Mutations in a minibinder against a bacterial iron-only hydrogenase system regulator

The target was an iron-only hydrogenase system regulator from bacteria.

Target sequence: MNCYQIMAVRIADRGKSAVEVQRILTEYGCSIMTRLGLHDQSTPGTCSPSGLLVLQLCCDAEISKELEKKLSALEGVKAKLADLSD

Starting minibinder sequence: GKYYFPGSDFDDPYNYVIDFTEEKGRILGKALAIVLGIKADKIEIKIEEKNNILYVTITLYDGDDIYIFNLPFRKKN

This is the structural model for those sequences.
């Protein structure tokens, strides 16, 4: 059990990938302690289709690597795991 | 300069927390710094709860640059 893991997930088009991303995150819901979405707002008053997720994970390394792989397999989605444990 | 990063609103399915604390806020701030390439010489956390929504302000200082994240989280049971 490692609760000092962070996963950054870049999503190029949230409209295309949101359902699939959400389904995967639901599958791993017991391992996700915090889920944060950020919008890329390059134009005032509009919502960019791109997005950035930051996940705080609490799970074994095998689970976090599996999640990273599943998310990165989606078109337009790139996930990167950072292990901040000692 | 000052750079503002609004989080998604509470209707966005991506934002939630389970048992959020200031310690978790500092870990999240460090994660944001890594993802965005910010050195984050100093991290400030402000937490305010209204109507079952947790409003977290994370401020990252990188020399003269200030990055402000205004993050509304739904609390998940």
């Amino acid at each position: 059990m490692n609760c000092y893991q962070i996963m950054a997930v870049r999503i190029a088009d949230r409209g295309k990938s949101a359902v699939e991303v959400q389904r995967i995150l639901t599958e791993y819901g017991c391992s996700i302690m915090t889920r944060l979405g950020l919008h890329d707002q390059s134009t005032p008053g509009t919502c960019s289709p791109s997005g950035l997720l930051v996940l705080q994970l609490c799970c074994d390394a095998e689970i976090s690597k599996e999640l990273e792989k599943k998310l990165s397999a989606l078109e337009g989605v790139k996930a990167k795991l950072a292990d901040l444990s000692d | 300069g000052k750079y503002y990063f609004p989080g998604s609103d509470f209707d966005d399915p991506y934002n939630y927390v389970i048992d959020f604390t200031e310690e978790k806020g500092r870990i999240l701030g460090k994660a944001l710094a890594i993802v965005l390439g910010i050195k984050a010489d100093k991290i400030e956390i402000k937490i305010e709860e209204k109507n079952n929504i947790l409003y977290v302000t994370i401020t990252l200082y990188d020399g003269d640059d200030i990055y402000i994240f205004n993050l509304p989280f739904r609390k998940k049971n």

All structures and binding effects described here were computed, and would need confirming by experiment.

Variant 1. The binder mutations S8E, in a loop, and L32Q, in helix 1, were together predicted to impair binding. Neither this variant nor the starting design could be placed reliably on the target, so no contacts explained the difference. The starting design remained the incumbent, meaning the best design so far.

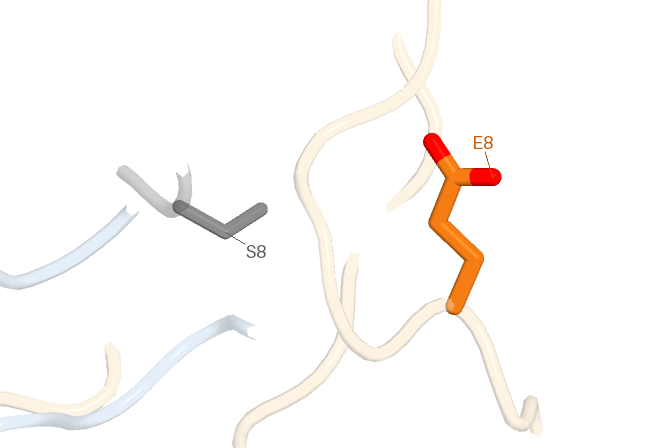
S8E, with the old binder laid onto the new pose, the old side chain gray and the new one orange; target residues, blue in the close-ups, are too distant to be drawn here. Here and below, any dashes link polar atoms that lie close in one sampled model; the description keeps to bonds found in a majority of the models.

Variant 2. Combining I34M and V35K in binder helix 1 was predicted to diminish binding. The binding mode stayed uncertain, and the effects of the flexible methionine and the charged lysine could not be separated. Both were discarded.

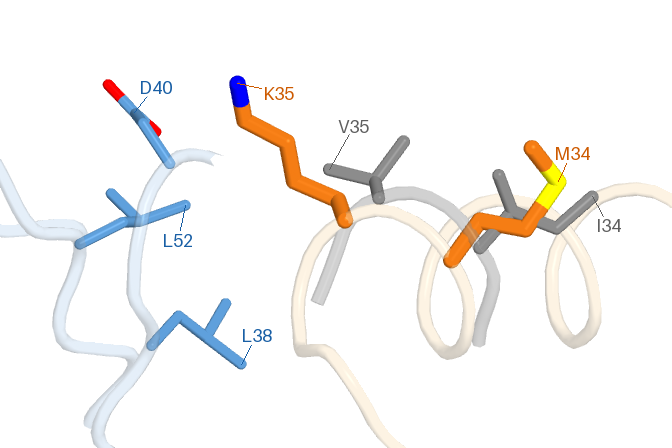
I34M and V35K beside target L38, D40 and L52, with the old binder laid onto the new pose.

Variant 3. A31Y, also in binder helix 1, was predicted to impair binding. A large aromatic ring replaced a methyl group, but without a dependable pose for either design, the cause remained open. A31 was retained.

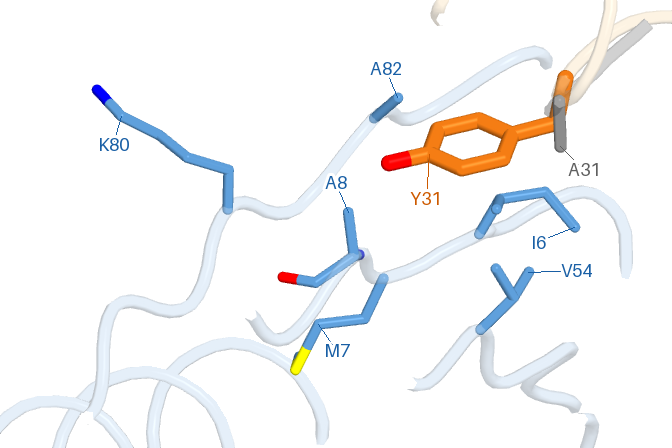
A31Y with target I6, A8, V54 and A82 among the surrounding residues.

Variant 4. K24R in binder helix 1 was predicted to boost binding greatly. A well-defined complex emerged, in which R24 lay against target M33 and Q56 and its backbone hydrogen-bonded to Q56. Arginine keeps lysine's positive charge but ends in a broad, flat guanidinium group, which may have fitted this surface better. The variant became the incumbent.

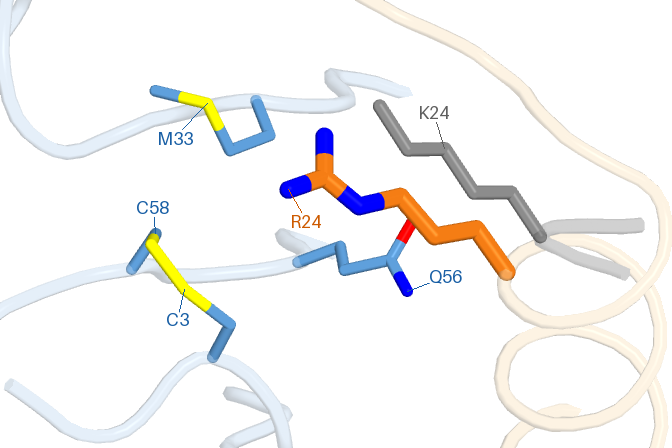
K24R with target C3, M33, Q56 and C58.

Variant 5. V35I in binder helix 1 left predicted binding essentially unchanged. Valine had rested against target L52, whereas the slightly longer isoleucine met target A8. One hydrophobic contact apparently substituted for another, and V35 stayed.

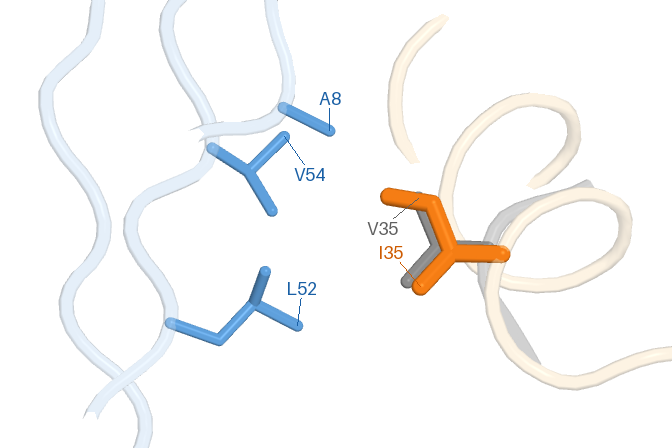
V35I with target A8, L52 and V54.

Variant 6. In binder strand 2, I18K was predicted to improve binding. Lysine preserved isoleucine's packing and backbone-to-backbone hydrogen bond with target M33, and added a hydrogen bond to the backbone of target G29. Binder N15 also gained a hydrogen bond to target R35. Lysine probably suited the site because its hydrocarbon stem could cover the methionine while its amine reached a backbone carbonyl. This variant became the incumbent.

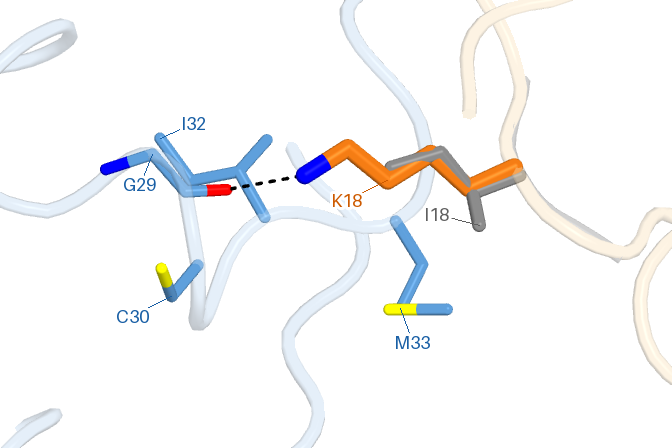
I18K with target G29, C30, I32 and M33.

Variant 7. Predicted binding was about the same after F5V in binder strand 1. Phenylalanine had made no persistent contact, and valine only grazed target L38, suggesting a peripheral position. The mutation was not kept.

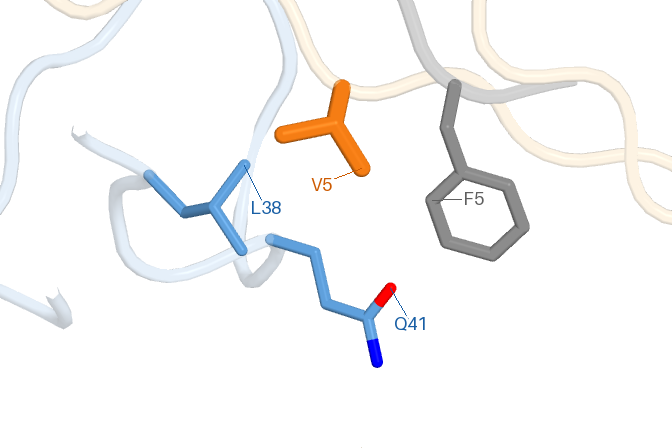
F5V with target L38 and Q41.

Variant 8. L28S in binder helix 1 was predicted to diminish binding sharply. Leucine had nestled against target L36 and Q56, and with serine the binder no longer had a reliable placement. The small, polar side chain probably could not fill the space that leucine occupied. L28 was retained.

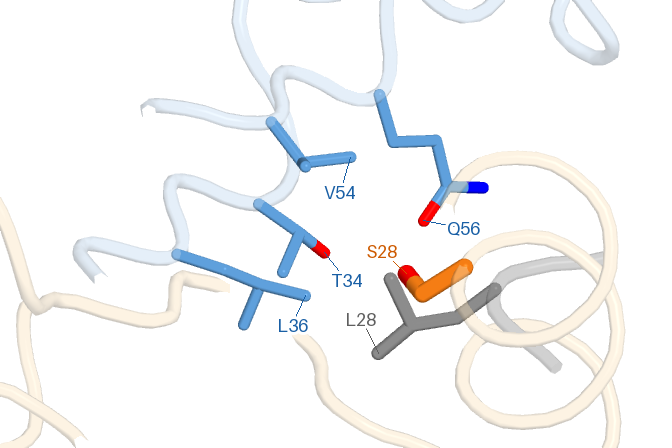
L28S with target T34, L36, V54 and Q56.

Variant 9. A31G in binder helix 1 was predicted to boost binding. Alanine had pressed against target I6, while glycine only brushed target I6 and L84, and binder V35 gained contact with target A8. Glycine usually destabilizes helices, but removing the methyl group may have let this one settle more favorably on the target's strands. A preference for little bulk would also fit the A31Y result, although that arose in a design with an uncertain pose. The glycine variant became the incumbent.

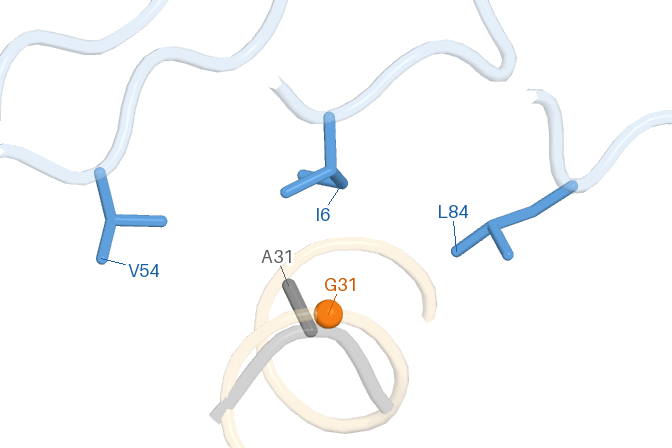
A31G with target I6, V54 and L84.

Variant 10. L36Q in binder helix 1 made no appreciable difference to predicted binding. Leucine's faint contact with target L52 disappeared, as did the contact between binder V35 and target A8. Neither seemed to contribute much, and the incumbent stood.

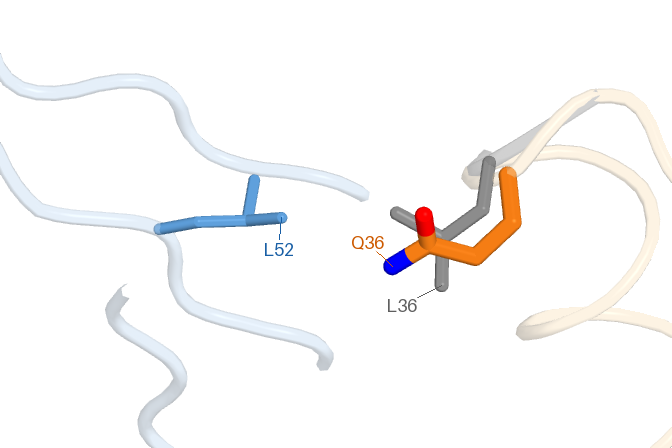
Binder L36Q with target L52.

Variant 11. With P6V in binder strand 1, predicted binding held roughly level. Proline had no lasting contact, and valine came only just within reach of target Q41, apparently too little to matter. The mutation was set aside.

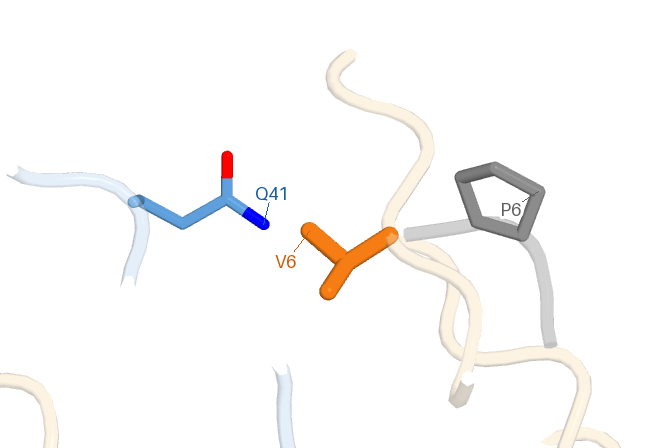
P6V beside target Q41, with the old binder laid onto the new pose.

Variant 12. Together, R24K in binder helix 1 and F73L in binder strand 5 were predicted to impair binding severely. K24 kept the backbone hydrogen bond to target Q56 but lost arginine's packing against target M33. F73 had covered target T34 and L36, whereas the smaller leucine merely skimmed the latter. Variant 4 suggested that losing arginine was costly, but the contribution of F73L was not isolated. Both were rejected.

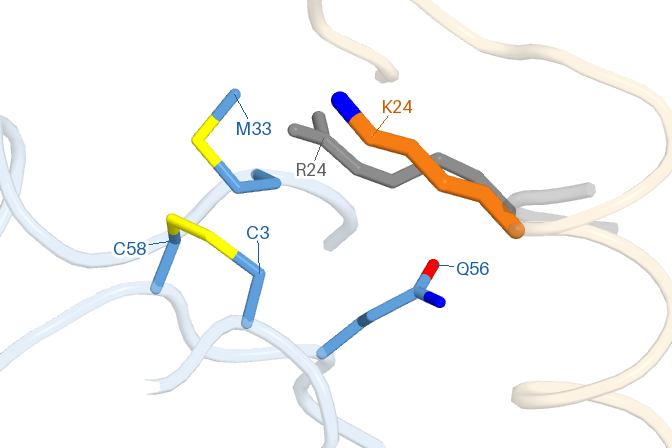
R24K with target C3, M33, Q56 and C58.

Variant 13. L28S, this time in the incumbent carrying G31, was predicted to diminish binding greatly. In this background leucine made only light contacts with target I6, T34, V54 and Q56, yet serine again left the pose unresolved. Those light contacts may have understated its role in seating the helix or supporting the binder's fold. L28 stayed.

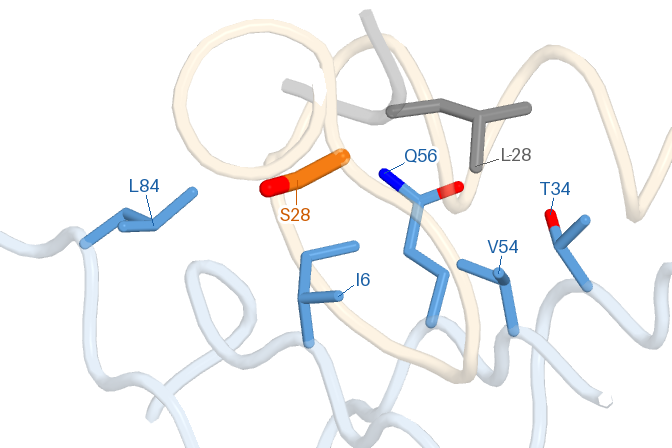
L28S beside target I6, T34, V54, Q56 and L84, with the variant laid onto the earlier design's pose.

Variant 14. L28I at the same helix position was predicted to impair binding strongly. In place of leucine's scattered contacts, isoleucine leaned on target I6, and the binder shifted. Binder F5 met target D40, binder P6 formed a backbone hydrogen bond with target H39, and binder R24 hydrogen-bonded to target T34. However, binder N15 lost its hydrogen bond to the target G37 backbone, and binder Y16 lost both its packing against target I32 and its backbone pairing with target R35. Since serine and isoleucine both fared poorly, the position appeared to need leucine's shape as well as its hydrophobicity. The incumbent was unchanged.

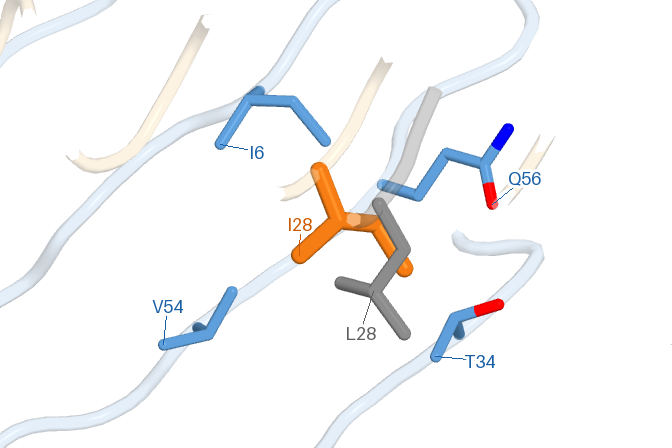
L28I with target I6, T34, V54 and Q56.

Variant 15. The binder loop mutation D12E had little effect on predicted binding. Neither acidic side chain engaged the target consistently, so the extra methylene presumably had nothing to act on. D12 was kept.

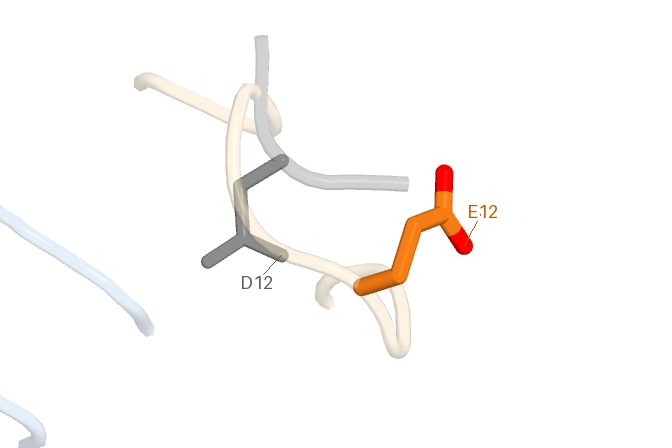
D12E, with the old binder laid onto the new pose and no target residue close enough to be drawn.

Variant 16. D9K, in the same binder loop, was predicted to diminish binding substantially. Neither aspartate nor lysine held a stable target contact, so the contacts did not explain the loss. Reversing the charge may have disturbed the loop or its electrostatic match to the target. The mutation was dropped.

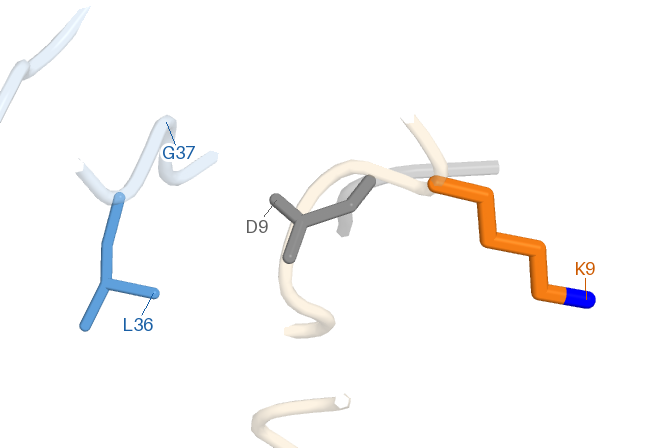
D9K with target L36 and G37.

Variant 17. A large drop in binding was predicted for I27W in binder helix 1. Isoleucine had fitted against target Y4 and I6, and with tryptophan no dependable binding mode remained. The indole ring was probably too bulky for this spot. I27 was retained.

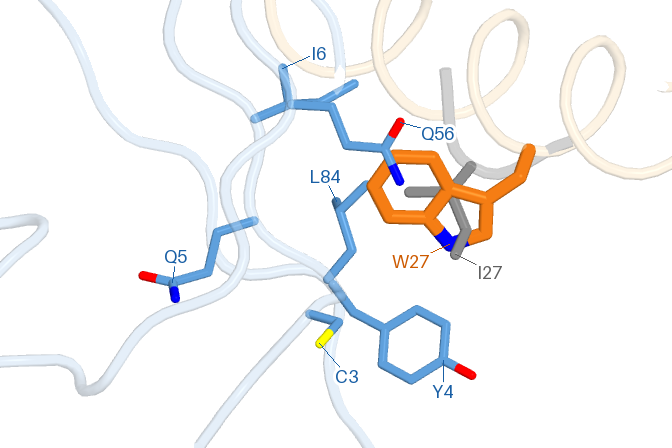
I27W with target Y4, I6, Q56 and L84 among the surrounding residues.

Variant 18. P6I in binder strand 1 and L36Y in binder helix 1 were jointly predicted to improve binding. Where proline had made no regular contact, isoleucine lightly touched target L38. Tyrosine exchanged leucine's marginal contact with target L52 for firmer packing against that same L38, while binder V35 lost contact with target A8. Better coverage of the hydrophobic L38 plausibly explained the gain, though neither mutation was tested alone. Both entered the incumbent.

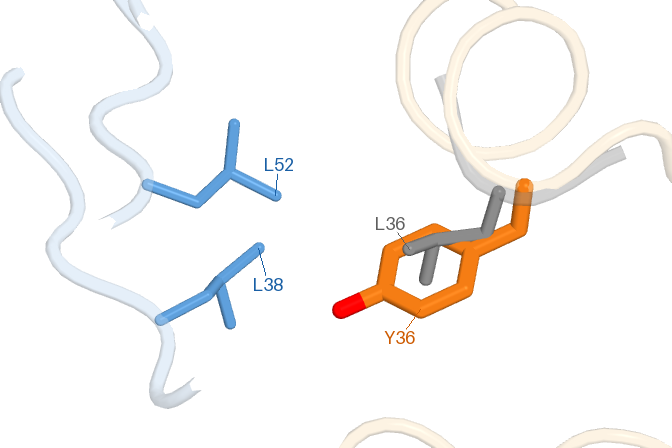
Binder L36Y with target L38 and L52.

Variant 19. The pair K18V, in binder strand 2, and E23S, in binder helix 1, was predicted to impair binding heavily. Valine maintained the packing and backbone pairing with target M33 but could not form lysine's hydrogen bond to target G29. Serine lost glutamate's hydrogen bond to target Y4. Both longer polar side chains may have mattered, but their shares could not be separated. Neither mutation was adopted.

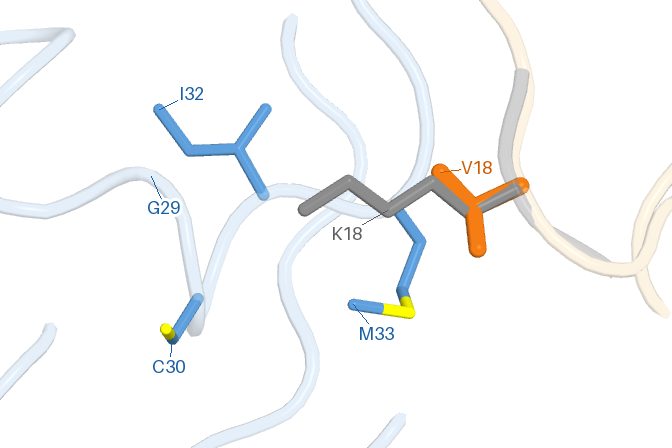
K18V with target G29, C30, I32 and M33.

The best design overall was variant 18, carrying P6I, I18K, K24R, A31G and L36Y. It was predicted to bind far better than the starting design, and its interface was modelled with confidence.

Final minibinder sequence: GKYYFIGSDFDDPYNYVKDFTEERGRILGKGLAIVYGIKADKIEIKIEEKNNILYVTITLYDGDDIYIFNLPFRKKN

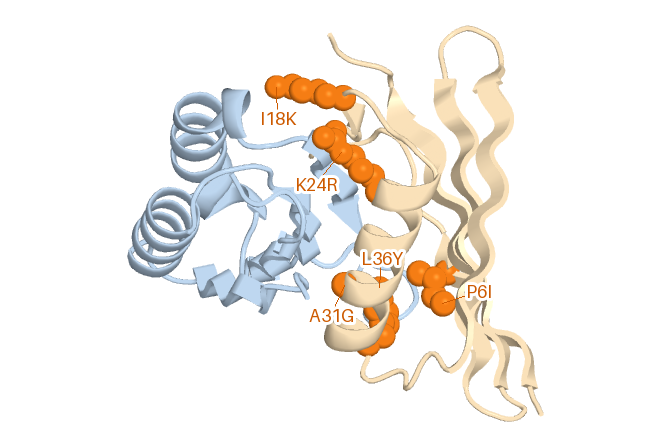
The whole final complex, with the target pale blue, the binder pale orange and side chains that differ from the start shown as orange spheres.

The predictions favored a binder that paired a strand with the target's backbone and laid a helix across its largely hydrophobic strand surface. In the final design, binder Y16 and K18 paired with target R35 and M33, and binder V17 rested against target T34. Position 18 favored a long hydrogen-bond donor able to reach target G29. In the preceding loop, binder S8 and N15 hydrogen-bonded to the target G37 backbone, and binder D9 now bonded to target H39.

Along the binder helix, the predictions favored arginine at 24 against target M33, a moderately sized hydrophobe at 27 against target Y4 and I6, and glycine at 31. Leucine was preferred at 28, despite making no prominent contact in the final model. Binder L32 and V35 met target V54 and L52, while binder L71 and F73 covered target L36. Glutamate at binder position 23 supplied a hydrogen bond to target Y4, and tyrosine at 36, with isoleucine at 6, covered target L38, although these residues and F73 were never assessed singly.

The predictions disfavored lysine at binder positions 9 and 24, serine or isoleucine at 28, large aromatic rings at 27 and, less certainly, 31, and shortening the polar side chains at 18 and 23 together.